# Fitting a helical minibinder to a Streptomyces protease inhibitor

The site on this subtilase-type protease inhibitor from Streptomyces posed a problem of mixed chemistry. Acidic side chains lay among a methionine and two tryptophans, mostly on loops with exposed backbone. A binder had to cover the greasy patches without burying charges or hydrogen-bonding groups unpartnered.

The target sequence was: MPTPSRVLSAAVMAAGILATTHPADAATTRVSEVHAPTALVLSVGSGEHAATATVRRAVTLTCGPKPTGTHPAPRAACAELSAVEGRFAALVDESPGVQCTMEWDPVVVSVSGVREGRHVAWSATFDNPCWKNATLADSVLLTF

The 64-residue starting binder was: MTKEEQIEILKYKIWQIFNNYPSLKLSIDFKRGMYQAVSDNDLQSLKMYYSKLEKRVEEYKAAQ

Folding the sequences together gives this model.
Amino acid sequence: MPTPSRVLSAAVMAAGILATTHPADAATTRVSEVHAPTALVLSVGSGEHAATATVRRAVTLTCGPKPTGTHPAPRAACAELSAVEGRFAALVDESPGVQCTMEWDPVVVSVSGVREGRHVAWSATFDNPCWKNATLADSVLLTF
Amino acid sequence: MTKEEQIEILKYKIWQIFNNYPSLKLSIDFKRGMYQAVSDNDLQSLKMYYSKLEKRVEEYKAAQ
């Protein structure tokens, strides 16, 4: 009995298709990322706590299959989010090397929604806009 | 030294701690009260807050 041509039929398909589907079709490797949605609402508000602050600006961000939303830089924001693996605290520069006045004008930045299929909620409160801007200066994701 | 001079010195020292140790972990309630003491020029409160901040700086340094 001949062995099933299953393996070698695939090789024949690969041979003819190798010329056409081989390395260029490596783009299909993105299939696994389609299964885990990322969709966030990000806001900045006046107040001490996310739950009670007056929201001044809010944007949306979706990272798959294409970066989109009302965030001013969706591609860069999604790339940054991926690079820190959703660890928003890693985007906070706790030693920004700037000087701010002693004004209590609290600002809260918050993130809520879904990242890679799991719920996320994060916020940080800054003493005033100077500290918020200095502390988040290097984050595209958290500056909108 | 006058009361006003003491107030100015304490406000400057508190400002130095905040700008030299921005990573100190201070509660929102503590910061609100301390900023209020600075805004009100309340000498008694400024002395209390500065003393507490000095201890927090020493604890931070010891943890490095």
């Amino acid at each position: 009995m001949p062995t099933p041509s299953r393996v070698l039929s695939a090789a024949v398909m690969a041979a003819g298709i190798l010329a056409t589907t081989h390395p260029a079709d490596a783009a299909t490797t993105r299939v696994s990322e389609v299964h885990a949605p990322t969709a966030l609402v990000l806001s900045v508000g006046s107040g001490e706590h996310a739950a009670t602050a007056t929201v001044r600006r809010a944007v949306t961000l979706t990272c798959g299959p294409k970066p989109t939303g009302t965030h001013p830089a969706p591609r860069a924001a999604c790339a940054e989010l991926s690079a820190v693996e959703g660890r928003f605290a890693a985007l906070v520069d706790e030693s920004p090397g700037v000087q701010c006045t002693m004004e209590w004008d609290p600002v809260v930045v918050s993130v809520s929604g879904v990242r890679e299929g799991r719920h996320v909620a994060w916020s940080a409160t800054f003493d005033n806009p100077c500290w918020k801007n200095a502390t988040l200066a290097d984050s595209v994701l958290l500056t909108f | 030294m006058t009361k006003e001079e003491q107030i100015e010195i304490l406000k400057y020292k508190i400002w130095q701690i905040f700008n030299n140790y921005p990573s100190l972990k201070l509660s929102i309630d503590f910061k609100r009260g301390m900023y209020q003491a600075v805004s009100d020029n309340d000498l008694q409160s400024l002395k209390m807050y500065y003393s507490k901040l000095e201890k927090r700086v020493e604890e931070y340094k010891a943890a490095q």

All structures and all shifts in binding described here came from computation, and none was checked by experiment.

In the starting model, the binder's first helix laid W15, F18 and N19 along the target's Q99 to M102 stretch. In the following loop, binder P22 touched target P96 and W131, and binder S23 touched target E94. The second helix covered target M102 and W104, with salt bridges from binder K31 to target D127 and from binder R32 to target E48.

Every mutation was made in the binder, and each mutant was compared with the parent sequence, meaning the best design up to that point.

## The loop and its flanking helices

The first mutant combined P to H at position 22 with R to Q at position 32, and modeling suggested that it loosened binding. No reliable bound arrangement emerged. Histidine replaced a compact ring that had rested on target P96 and W131, while glutamine removed the charge paired with target E48. Either could have been responsible.

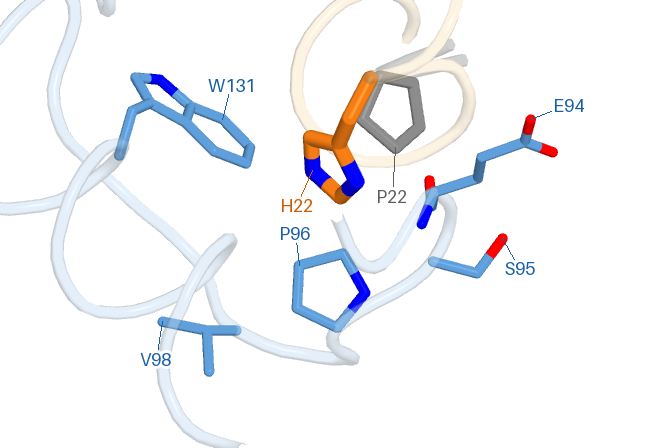
P to H at position 22 is shown near target E94, P96 and W131, with the old side chain gray, the new one orange and target residues blue. Dashes in these pictures mark polar contacts in a single prediction; the text goes by what most predictions agree on, which may be fewer bonds.

Relative to the parent sequence, M to F at position 34 lowered predicted affinity. The flexible methionine had lain against target M102. A rigid ring may have fitted that space poorly, although the mutant could not be placed firmly enough to tell.

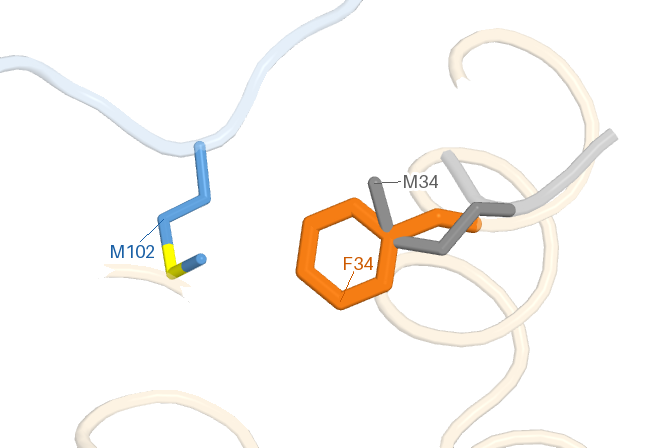
M to F at position 34 is shown beside target M102.

For R to M at position 32, the computed verdict was strong destabilization of the complex. Arginine had both rested on target W104 and formed a salt bridge with target E48. The mutant had no dependable placement, suggesting that a long nonpolar chain could not stand in for a charged one here.

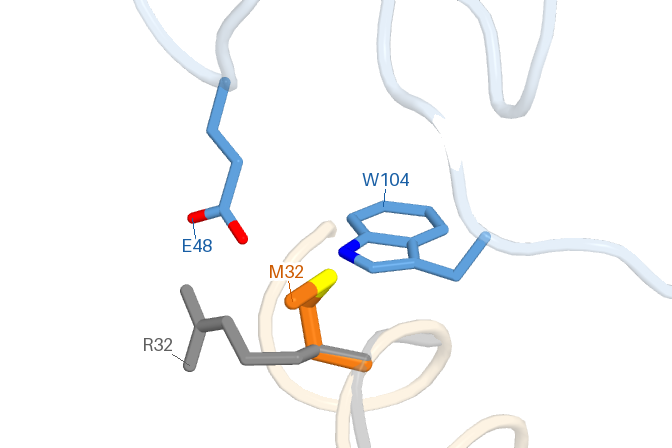
R to M at position 32 is overlaid on the parent's pose, near target E48 and W104.

With V in place of W at position 15, the binder was predicted to be on par with its parent. Valine still touched target M102 but gave up the contact with target Q99 and the hydrogen bond to the target's C100 backbone. Binder N19 also lost its bond to C100, and binder P22 left target P96 and W131. The contacts did not explain why these losses cost so little, and W15 stayed.

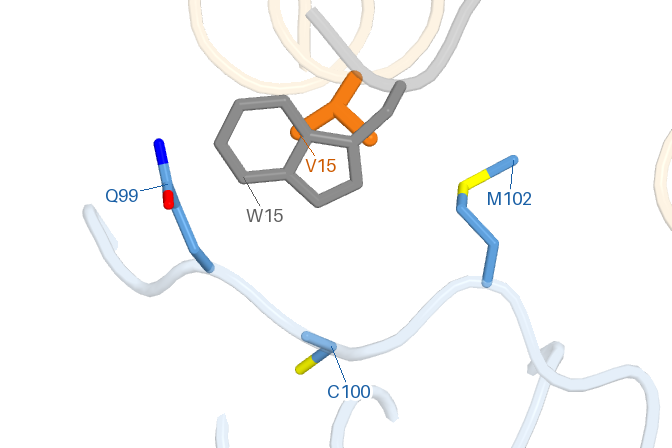
W to V at position 15 is shown with target Q99, C100 and M102.

After Y to E at position 35, the complex was expected to form far less readily. Tyrosine had spanned target M102, E103, W104 and D127, hydrogen bonding to the last. Glutamate, which yielded no trustworthy structure of the complex, probably both removed a broad packing surface and brought negative charge between two acids.

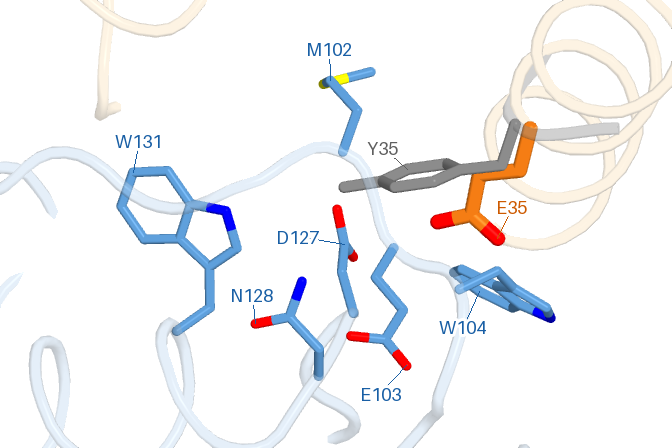
Y to E at position 35 is overlaid on the parent's pose, among target M102, E103, W104 and D127.

Once S to H at position 23 was introduced, the modeled interaction was essentially unaltered. Both side chains touched only target E94, so the larger ring apparently found nothing more to grip. Serine was retained.

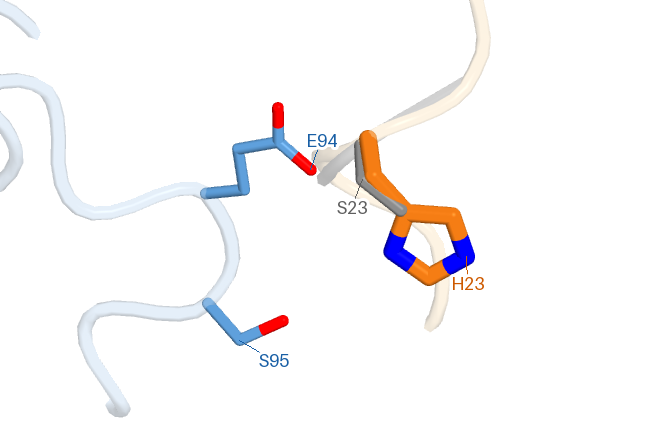
S to H at position 23 is shown beside target E94 and S95.

The modeled complex suggested that P to L at position 22 tightened binding. Leucine kept proline's contacts with target P96 and W131 and also reached target E94. That extra coverage may have outweighed two losses elsewhere: the hydrogen bond from binder N19 to target C100, and the contact of binder M34 with target M102. This mutant became the parent sequence.

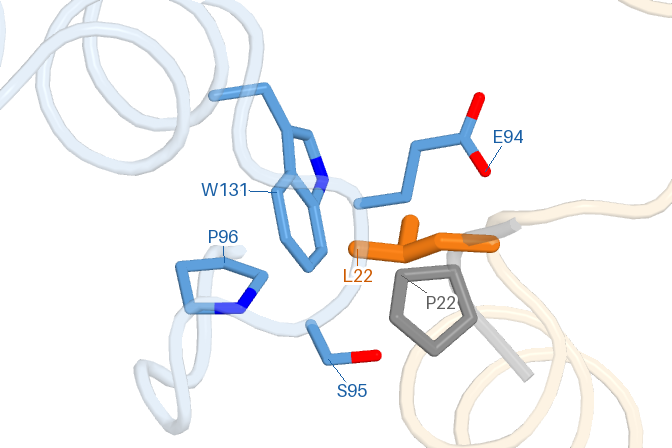
P to L at position 22 is shown with target E94, P96 and W131.

Against that new baseline, L to W at position 22 together with K to Y at position 31 sharply lowered predicted affinity. The binder no longer settled convincingly on the target. Tryptophan may have crowded the spot leucine had occupied by target P96 and W131, while tyrosine could not reproduce lysine's salt bridge to target D127. The two effects could not be separated.

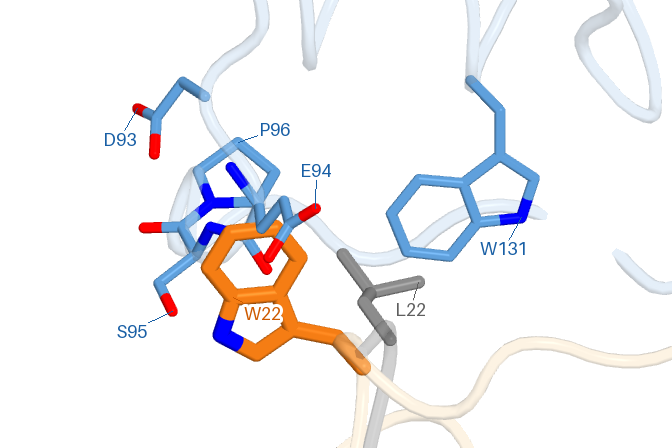
L to W at position 22 is overlaid on the parent's pose, near target E94, P96 and W131.

## The end of the first helix

F to M at position 18 was computed to stabilize the complex. Phenylalanine had started out on target M102, but in the current parent it lay against target D127. Methionine returned to M102, and binder N19 regained its hydrogen bond to the target's C100 backbone. A flexible, nonpolar chain plausibly suited this patch and let the helix seat better. M18 was carried forward.

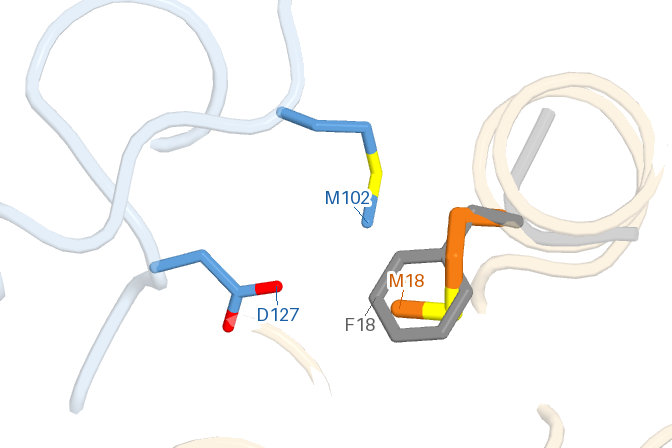
F to M at position 18 is shown with target M102 and D127.

A mutant carrying N to V at position 19 and L to P at position 22 was predicted to bind much more tightly than its parent. Asparagine had touched target Q99 and W131 and bonded to the C100 backbone, whereas valine kept only Q99. The restored proline held target P96 and W131 but not E94, from which binder S23 also drew back.

Shrinking contacts did not account for such a gain. Valine may have been cheaper to bury than a polar amide, and proline may have stiffened the loop, but neither could be credited alone. Both entered the parent sequence, even though leucine had been favored at position 22 among different neighbors.

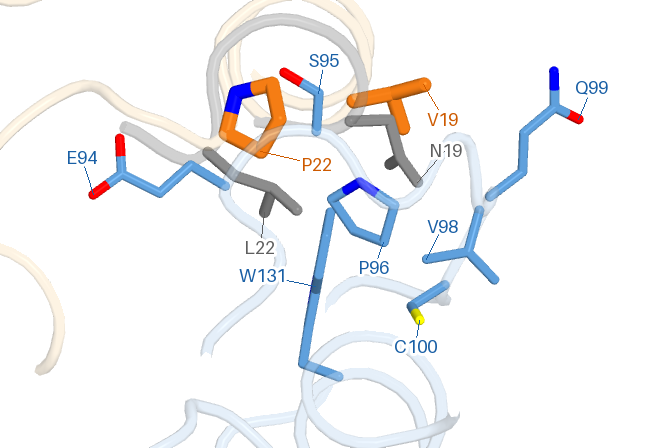
N to V at position 19 and L to P at position 22 are shown with target P96, Q99, C100 and W131.

## The third helix

With R to I at position 56, the complex was expected to form about as readily as before. Neither residue made lasting contact with the target, so exchanging a charge for a hydrophobe presumably had little to act on. The arginine remained.

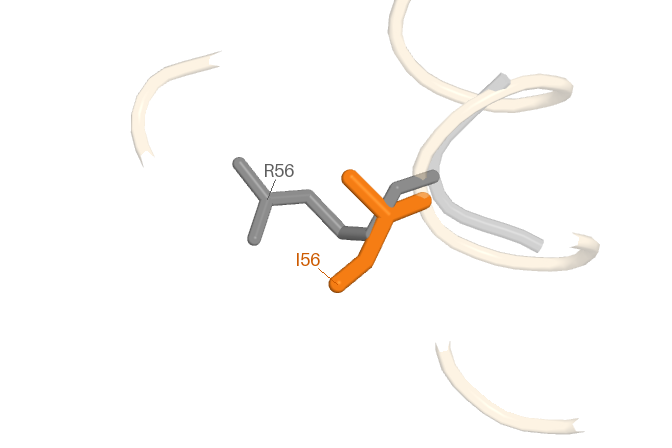
R to I at position 56 is shown with no target residue close enough to draw.

## The acidic rim and the neighboring backbone

When K to F at position 31 was introduced, the predicted interaction weakened greatly, and no credible bound structure was found. Lysine had done two jobs, laying its hydrocarbon stem on target W104 and offering its charged tip to target D127. Phenylalanine could at best do the first, which pointed to the importance of the charge.

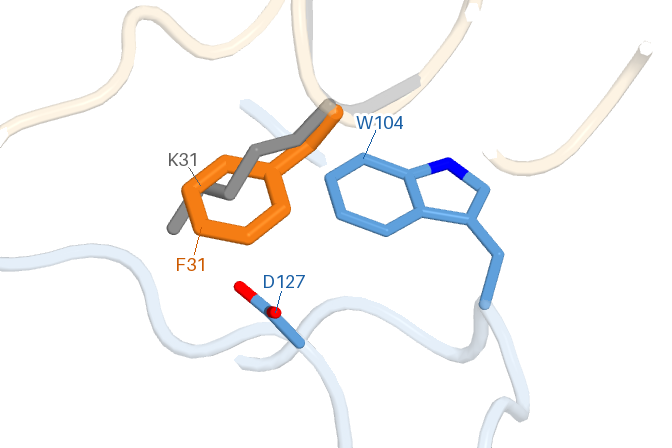
K to F at position 31 is overlaid on the parent's pose, beside target W104 and D127.

The model suggested that S to K at position 23 left binding about the same. Serine had only grazed target E94, whereas lysine lay against it, and binder P22 picked up target S95. No salt bridge appeared, however, and the mutant was not adopted.

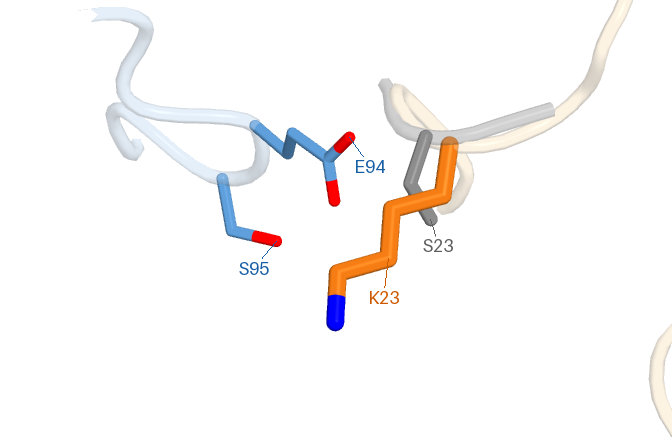
S to K at position 23 is shown with target E94 and S95.

Measured against the parent sequence in the model, V to I at position 19 plus R to E at position 32 greatly reduced predicted affinity. The binder's position became uncertain. Glutamate probably turned the attraction to target E48 into repulsion, consistent with the earlier replacements of this arginine, although added bulk beside target Q99 could also have contributed.

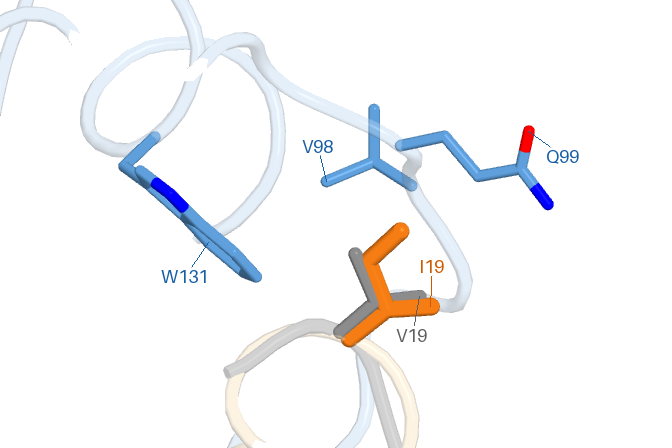
V to I at position 19 is overlaid on the parent's pose, near target V98, Q99 and W131.

The pairing of K to R at position 25 with K to Y at position 31 was computed to be strongly destabilizing. This complex, too, could not be modeled with confidence. Binder K25 had had no persistent target contact and arginine preserved its charge, so the lost salt bridge to target D127 was the likelier cause. Phenylalanine alone at position 31 had behaved similarly.

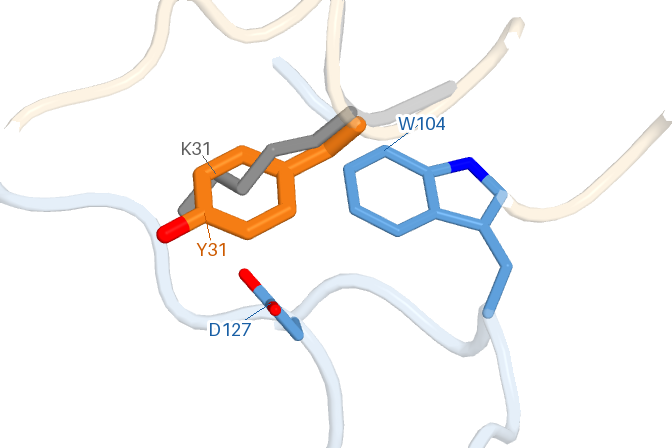
K to Y at position 31 is overlaid on the parent's pose, beside target W104 and D127.

With S to K at position 23 and S to K at position 39, the binder was predicted to be tighter than its parent. K23 again lay against target E94, while position 39 had no stable contact before or after. Binder V19 gained contacts with target G97 and V98, including a backbone-to-backbone hydrogen bond with G97.

Because K23 alone had been neutral, the gain seemed to require K39, by itself or in combination. Long-range attraction to the acidic site was one possible reason. Both lysines joined the parent sequence.

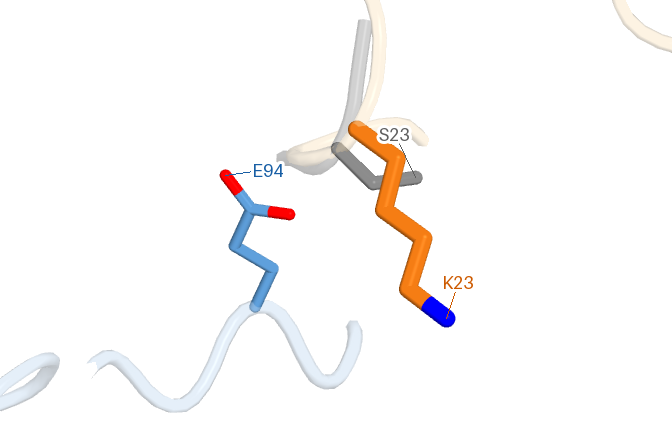
S to K at position 23 is shown beside target E94.

After V to I at position 19 and V to A at position 38, the complex was expected to form less readily. Isoleucine touched target Q99 and W131 but lost G97 and V98, along with the backbone hydrogen bond. Alanine fell short of target M102, which valine had reached. Binder M18 also left M102, binder P22 left target P96, and binder D29 came near the like-charged target E48. The binder appeared to have shifted, though either mutation might have caused this.

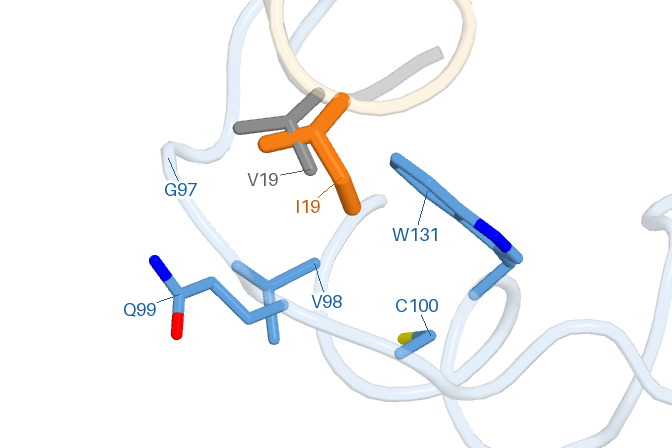
V to I at position 19 is shown with target G97, V98, Q99 and W131.

## What the target's surface asked of a binder

The best design overall was the mutant that added K23 and K39. It differed from the start by F to M at position 18, N to V at position 19, and S to K at positions 23 and 39. Its interface was modeled confidently, and its predicted binding was far better than the starting binder's.

Its sequence was: MTKEEQIEILKYKIWQIMVNYPKLKLSIDFKRGMYQAVKDNDLQSLKMYYSKLEKRVEEYKAAQ

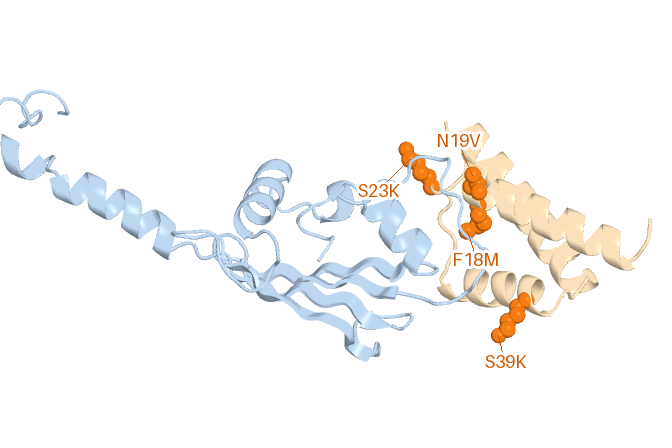
The final complex is shown with the target pale blue, the binder pale orange and the side chains that differed from the start as orange spheres.

Above all, the predictions favored keeping three residues of the binder's second helix: K31 paired with target D127, R32 paired with target E48, and Y35 spanning target M102 to W104 and hydrogen bonding to D127. Binder I28, never varied, joined them on target W104.

Around target M102, the models favored moderately sized nonpolar side chains, with M18 and V38 in contact and methionine preferred to phenylalanine at position 34. Along the target's P96 to Q99 loop, they favored compact V19 together with P22, and that valine ended up close enough for backbone pairing. Positions 15, 23 and 56 tolerated the substitutions tried, and lysines at 23 and 39 were favored as a pair.

The predictions argued against an aromatic ring at position 31, loss of the positive charge at 32, and an acid at 35. Bulky rings at 22, isoleucine at 19 and alanine at 38 also appeared in poorer mutants, but only alongside other mutations, so the case against them was weaker.